Client: My target is a phage envelope protein from Bacteroidota: MFTIEAIKAAHAKVKSGADFPAYIRDLKNLGVGYYETWVTDGHTDYYGAGEEKQVAVAQYGPLDIAATANVTAFAQRLREHQQGATDYLTFCGHCAEHGVEKWVVCLDKMTCTYYDTAGNELLQEKVPDVMV

The starting design is a 79-residue minibinder: MSREERRELRERIYSLISEVMDEGRFSSEQQEELKSLLIEIGFSEKEAEYFVNQLARVVESGDDSERLHLLFNLALRLQ

Predicted structure:
């Protein structure tokens, strides 16, 4: 069974990109199956087996999420962000502007899936296995 | 550049970032060094400047989510 303290300990070990594969292994070894990051304030819910859940608190003030999603615009903003053109908070603002309410990382499937306010899947991408 | 040269640059970049995070400070000398290494490994000047500025923000704020996202994006670029 994992605790928020154990998750925070795993986060603290990540000092550079070289540590990311170990971070994923740490979460899996703790029993985390998937986690959801909510665009409105950046809080993250970590889920394990059964009803096991831990919450990392909000990271920023609330954003208003657009009721109507724009998948094409969002996909462009996501690509820009992944290539270094926007910081995290700017990216979260773009998510809100284009109707993304949360994204979900599933550690078993190694996917990141983006959802609108109605629970519709907008975009899913594969989280690649990190190779050194 | 050769695969080995790229690996060595990547290791120098990661080592510098780890040092900055451990110290909790990002000096002007370290900022210039990181920018130079990023350009050498293939970033444009604008891209390198952006990542340097983002790292400075992360060091100052201490925000875990922003740190993990920045480091993940950088790892994707450096693979």

Where do they meet?

Consultant: Binder helix 1 lies against target K15 to A18, and helix 3 against target G84 to D87. Helix 4 reaches target residues including H11, F20, H81 and P128. All structures and effects here come from comparing computed models, not from measurement. Each mutant is built on and judged against the working design, the best so far.

Client: Should M to Q at position 21 bind worse than the start?

Consultant: No, it should bind about the same. Glutamine still rests against target K15 and adds a hydrogen bond to its backbone, while binder R57 loses its salt bridge to target D87, possibly offsetting that gain.

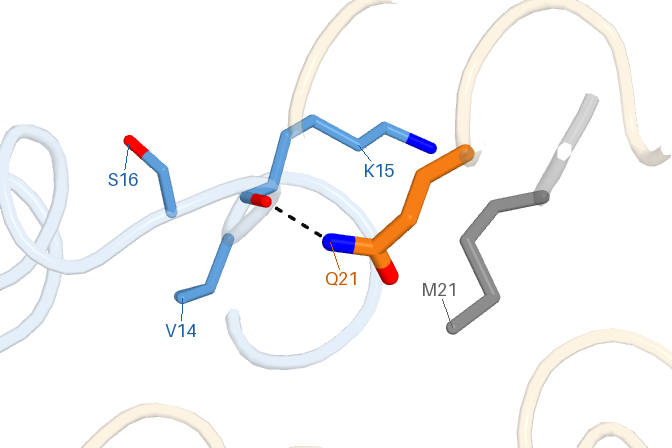
M to Q at position 21 beside target K15, with the old side chain gray, the new one orange and target residues blue. Each close-up shows one of several predicted models, with close polar atoms joined by dashes; the description keeps to bonds found in a majority of the models.

Client: Is R to F at position 77 predicted to bind more strongly?

Consultant: No, more weakly in the prediction. Arginine hydrogen-bonds to the backbone of target Q83, which a phenylalanine side chain cannot do. The mutant cannot be placed reliably, so that explanation is tentative.

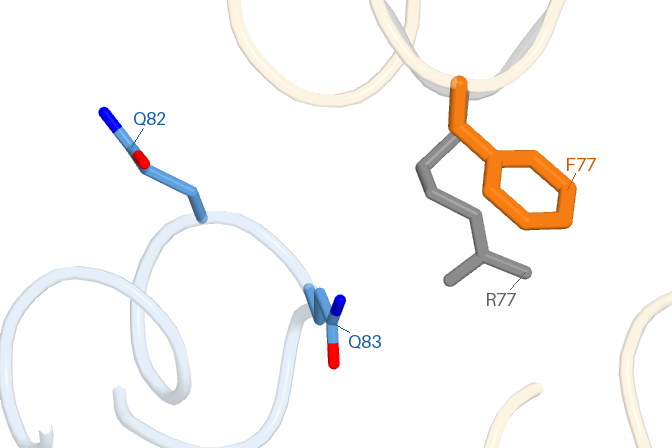
R to F at position 77, overlaid on the earlier pose near target Q82 and Q83.

Client: Rate Y to N at position 50 as positive, negative or null for affinity.

Consultant: Strongly positive, by prediction, so it enters the working design. Tyrosine covers target G84 to D87, bonding to the T86 and D87 backbone; asparagine bonds to the G84 backbone instead. Binder D64 and L68 gain contact with target H11 and Y23, so the smaller residue may let helix 4 settle better.

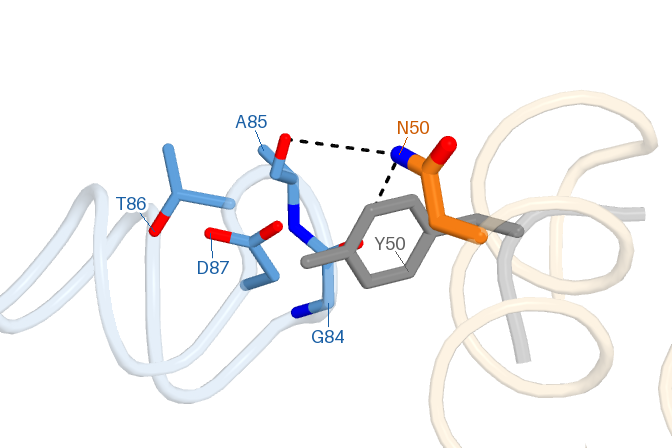
Y to N at position 50 beside target G84 to D87.

Client: What does D to W at position 63 do to binding?

Consultant: It enhances predicted binding and is kept. Aspartate only grazes target Q59, whereas the broad indole lies against Q59 and Y60, probably burying more surface. Binder Q54 and D64 also gain hydrogen bonds to target G84 and H11.

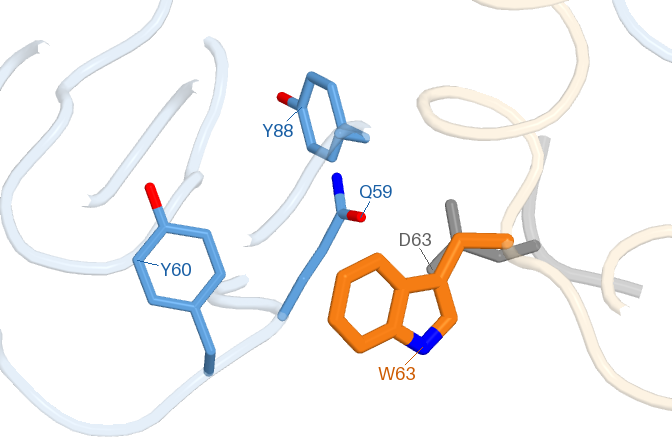
D to W at position 63 near target Q59, Y60 and Y88.

Client: Should A to G at position 75 bind worse than the working design?

Consultant: Yes, far worse is expected. Alanine's faint contact with target G17 disappears, and binder L71 loses target F20. Glycine's flexibility may destabilize helix 4.

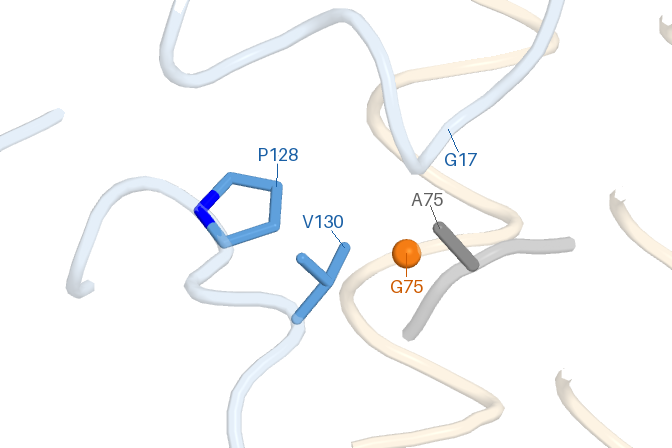
A to G at position 75 near target G17, P128 and V130.

Client: Is D to I at position 22 predicted to bind more tightly?

Consultant: No, predicted binding is much weaker. Aspartate forms a salt bridge with target K15, which uncharged isoleucine hardly reaches. Losing that charge pairing is the likely cost.

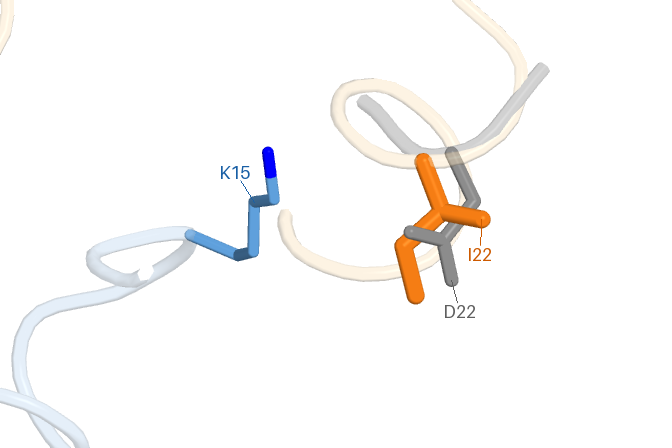
D to I at position 22 beside target K15.

Client: How would you rate L to I at position 68?

Consultant: Strongly negative for modelled affinity. Both isomers contact target H11 and V14, but isoleucine loses target F20, as does binder L71. Branching nearer the backbone seems to fit this hydrophobic patch poorly.

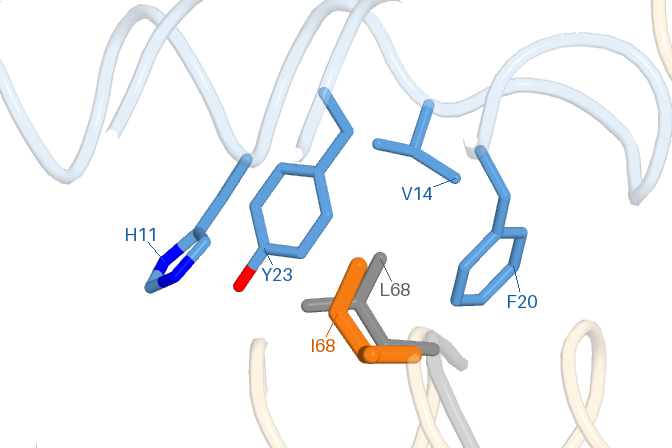
L to I at position 68 among target H11, V14, F20 and Y23.

Client: Explain what D to N at position 64 and N to Y at position 73 do together.

Consultant: They greatly impair predicted binding. Position 64 loses its hydrogen bond to target H11. Tyrosine exchanges hydrogen bonds with target H81 for others with Y114 and E125, while binder L71 loses target K15 and F20. Neither replacement can be blamed alone.

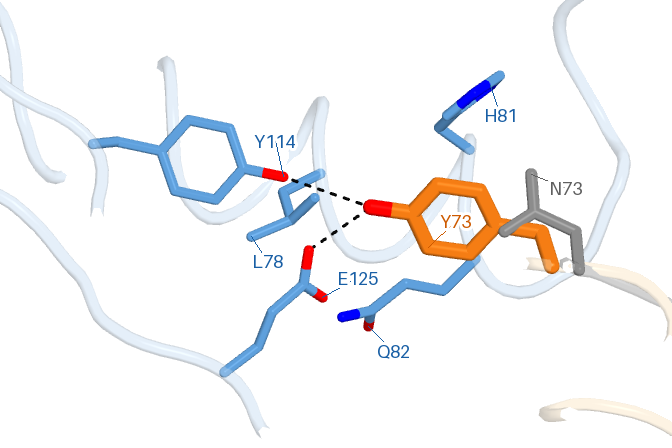
N to Y at position 73 near target H81, Q82, Y114 and E125.

Client: Should I to Q at position 17, with Q to Y at position 79, bind worse?

Consultant: Yes, it should be far worse. Beforehand, binder I17 only brushes target K15, and binder Q79 target P128 and V130. The mutant has no dependable pose, so contacts cannot explain the drop.

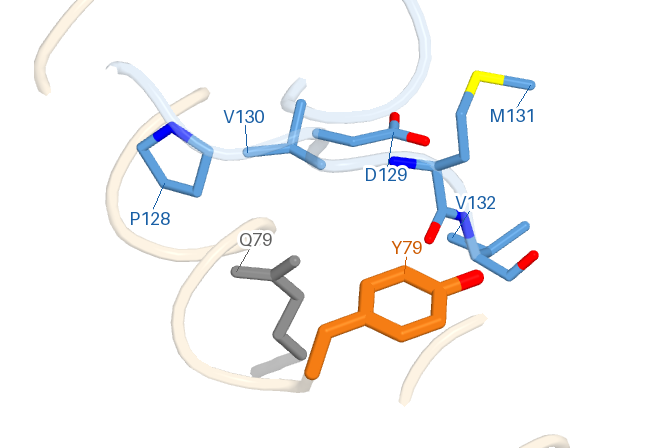
Q to Y at position 79, overlaid on the earlier pose near target P128 to V132.

Client: Is M to V at position 21 predicted to bind more strongly?

Consultant: Yes, it is, and valine joins the working design. Like methionine, it touches target K15, while binder L68 regains target Y23. A compact side chain may help the helices seat, though the local contacts do not show why.

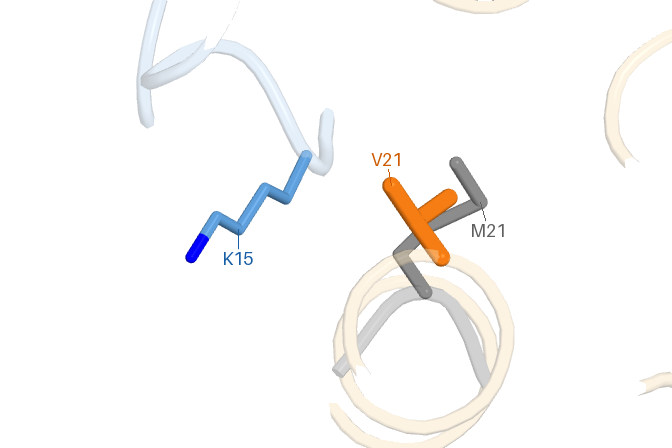
M to V at position 21 beside target K15.

Client: Rate Y to N at position 14 for affinity.

Consultant: Negative, the prediction suggests. Tyrosine spans target S16, G17 and A18, whereas asparagine misses G17. Binder D64 and S65 also lose interactions with target H11 and Y88, so the cost may not be local.

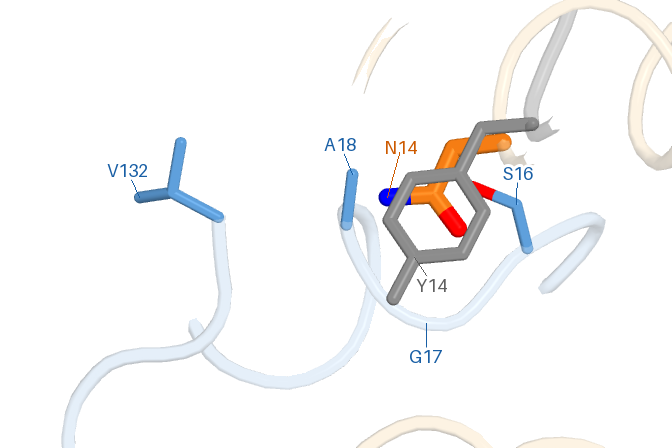
Y to N at position 14 near target S16, G17 and A18.

Client: What does R to W at position 67 do?

Consultant: It severely impairs computed binding. Arginine hydrogen-bonds to the backbone of target H11 and V14; tryptophan merely skims them, and the binder shifts. A long, flexible donor seems to suit those carbonyls.

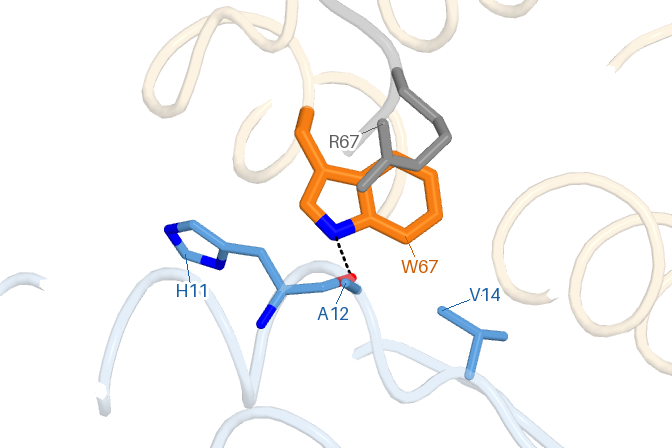
R to W at position 67 near target H11, A12 and V14.

Client: Should L to N at position 76 bind worse?

Consultant: No, about the same is expected. Either residue sits against target P128, suggesting that this contact does not require a hydrophobic side chain.

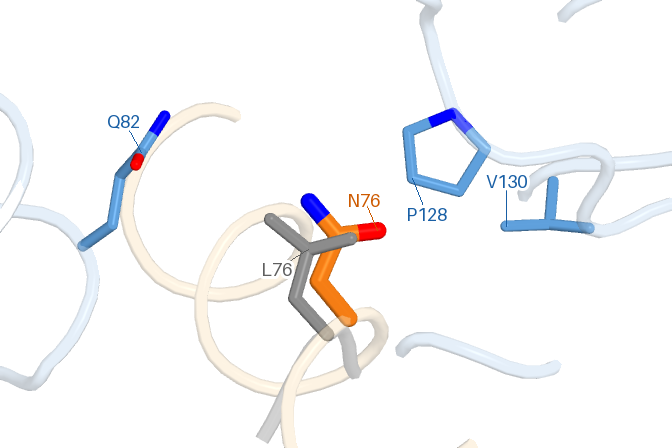
L to N at position 76 near target Q82, P128 and V130.

Client: Is F to W at position 72, with L to R at position 76, predicted to bind more strongly?

Consultant: Yes, predicted binding improves, and both are carried forward. Tryptophan retains target F20 and P128 and trades V130 for I24, V127 and M131, all hydrophobic. Arginine retains target P128, adding Q82 and a salt bridge with E125. Either or both could be responsible.

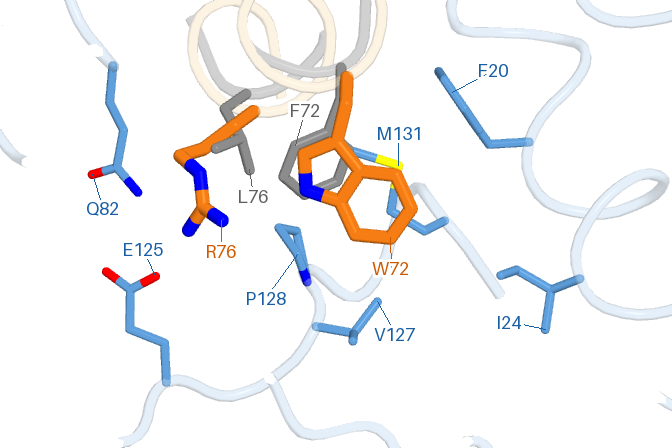
F to W at position 72 and L to R at position 76 among target F20, I24, E125, P128 and M131.

Client: Is F to Y at position 51 positive, negative or null?

Consultant: Null for predicted affinity, so phenylalanine stays. It has no stable target contact here, while tyrosine hydrogen-bonds to the backbone of target Q82 to G84. Those bonds may only repay the cost of shedding water.

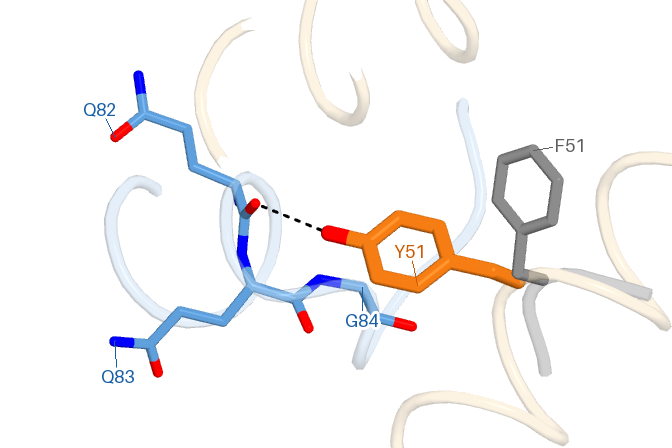
F to Y at position 51 beside target Q82 to G84.

Client: Explain what E to D at position 66 does.

Consultant: It leaves modelled binding essentially unchanged. Glutamate leans on target Y88, which the shorter aspartate scarcely reaches, so that contact may contribute little.

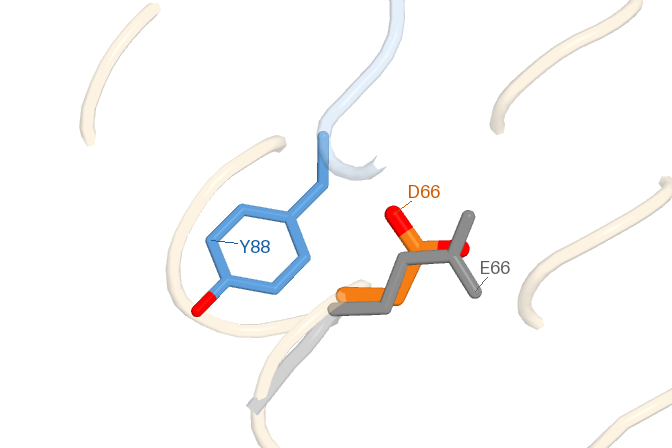
E to D at position 66 beside target Y88.

Client: Should Q to M at position 79 bind worse than the working design?

Consultant: Yes, it is predicted to. Methionine keeps glutamine's contact with target V130 and adds P128, so the contacts leave this loss unexplained.

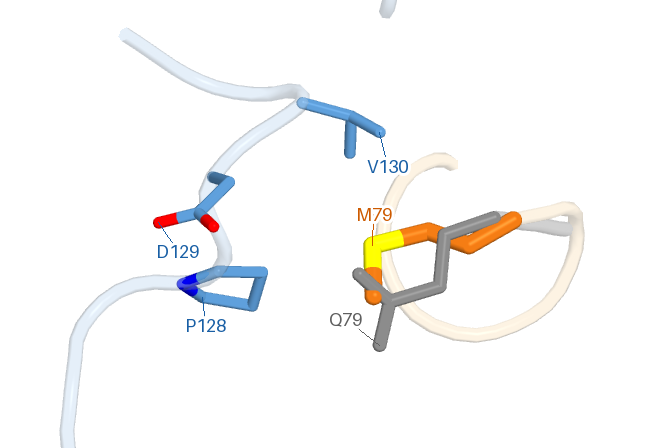
Q to M at position 79 near target P128 to V130.

Client: Is W to Y at position 72 predicted to bind more tightly?

Consultant: No, weaker binding is expected. Tyrosine retains target F20, V127 and P128 but loses I24 and M131. Its smaller, more polar ring probably fills this pocket less well.

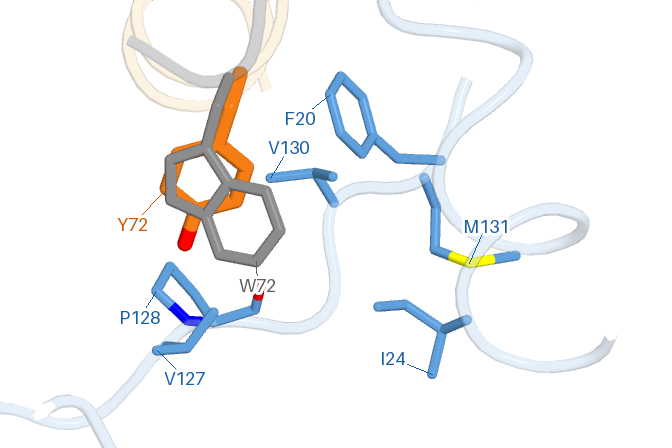
W to Y at position 72 among target F20, I24, V127, P128 and M131.

Client: Rate Y to N at position 14 on the present working design.

Consultant: Most likely null for predicted affinity, so tyrosine stays. Asparagine again keeps target S16 and A18 and loses G17, but nothing is lost elsewhere. Its earlier penalty may depend on the surrounding design.

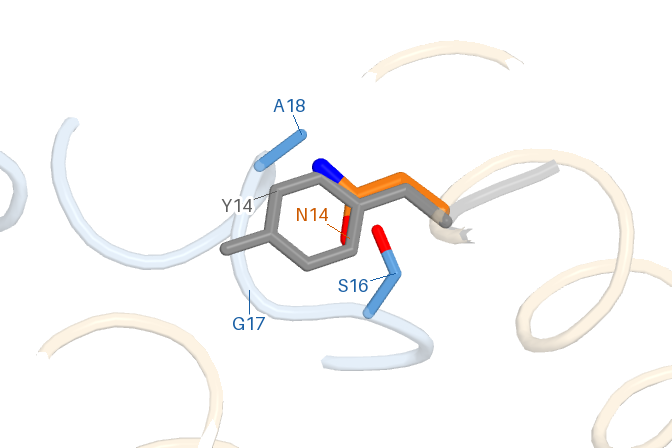
Y to N at position 14 beside target S16 to A18.

Client: Which design is best overall?

Consultant: The one carrying V21, N50, W63, W72 and R76, predicted to bind far better than the start, with a confidently modelled interface: MSREERRELRERIYSLISEVVDEGRFSSEQQEELKSLLIEIGFSEKEAENFVNQLARVVESGWDSERLHLLWNLARRLQ

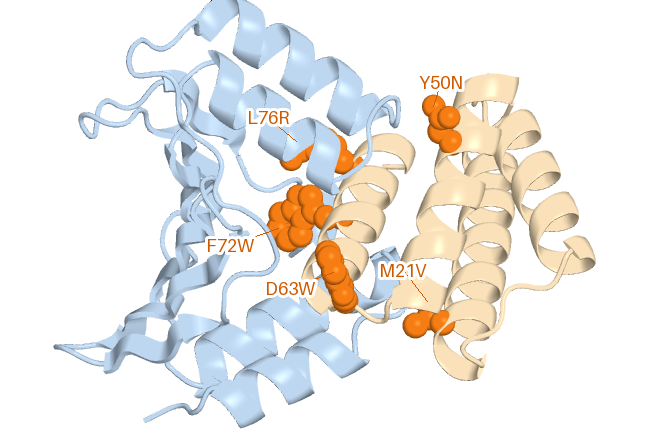
The final complex, with the target pale blue, the binder pale orange and side chains that differ from the start as orange spheres.

Client: What does this target want from a binder?

Consultant: The predictions favor a closely fitted hydrophobic face on binder helix 4: L68 and L71 around target V14, F20 and Y23, and W72 reaching target I24 and M131. Around it, they favor acidic binder D22 against target K15, and hydrogen-bond donors R67 and R77 against the target backbone. Binder N73 bonds to target H81 and binder R76 pairs with target E125, though neither contribution is isolated. Elsewhere on the binder, they prefer small polar N50, compact V21 and aromatic W63.

They argue against glycine at binder position 75, isoleucine at 22 or 68, tryptophan at 67, phenylalanine at 77, tyrosine at 72 and methionine at 79. Positions 51 and 66 tolerate conservative replacements, and extra contacts alone do not ensure better predicted binding.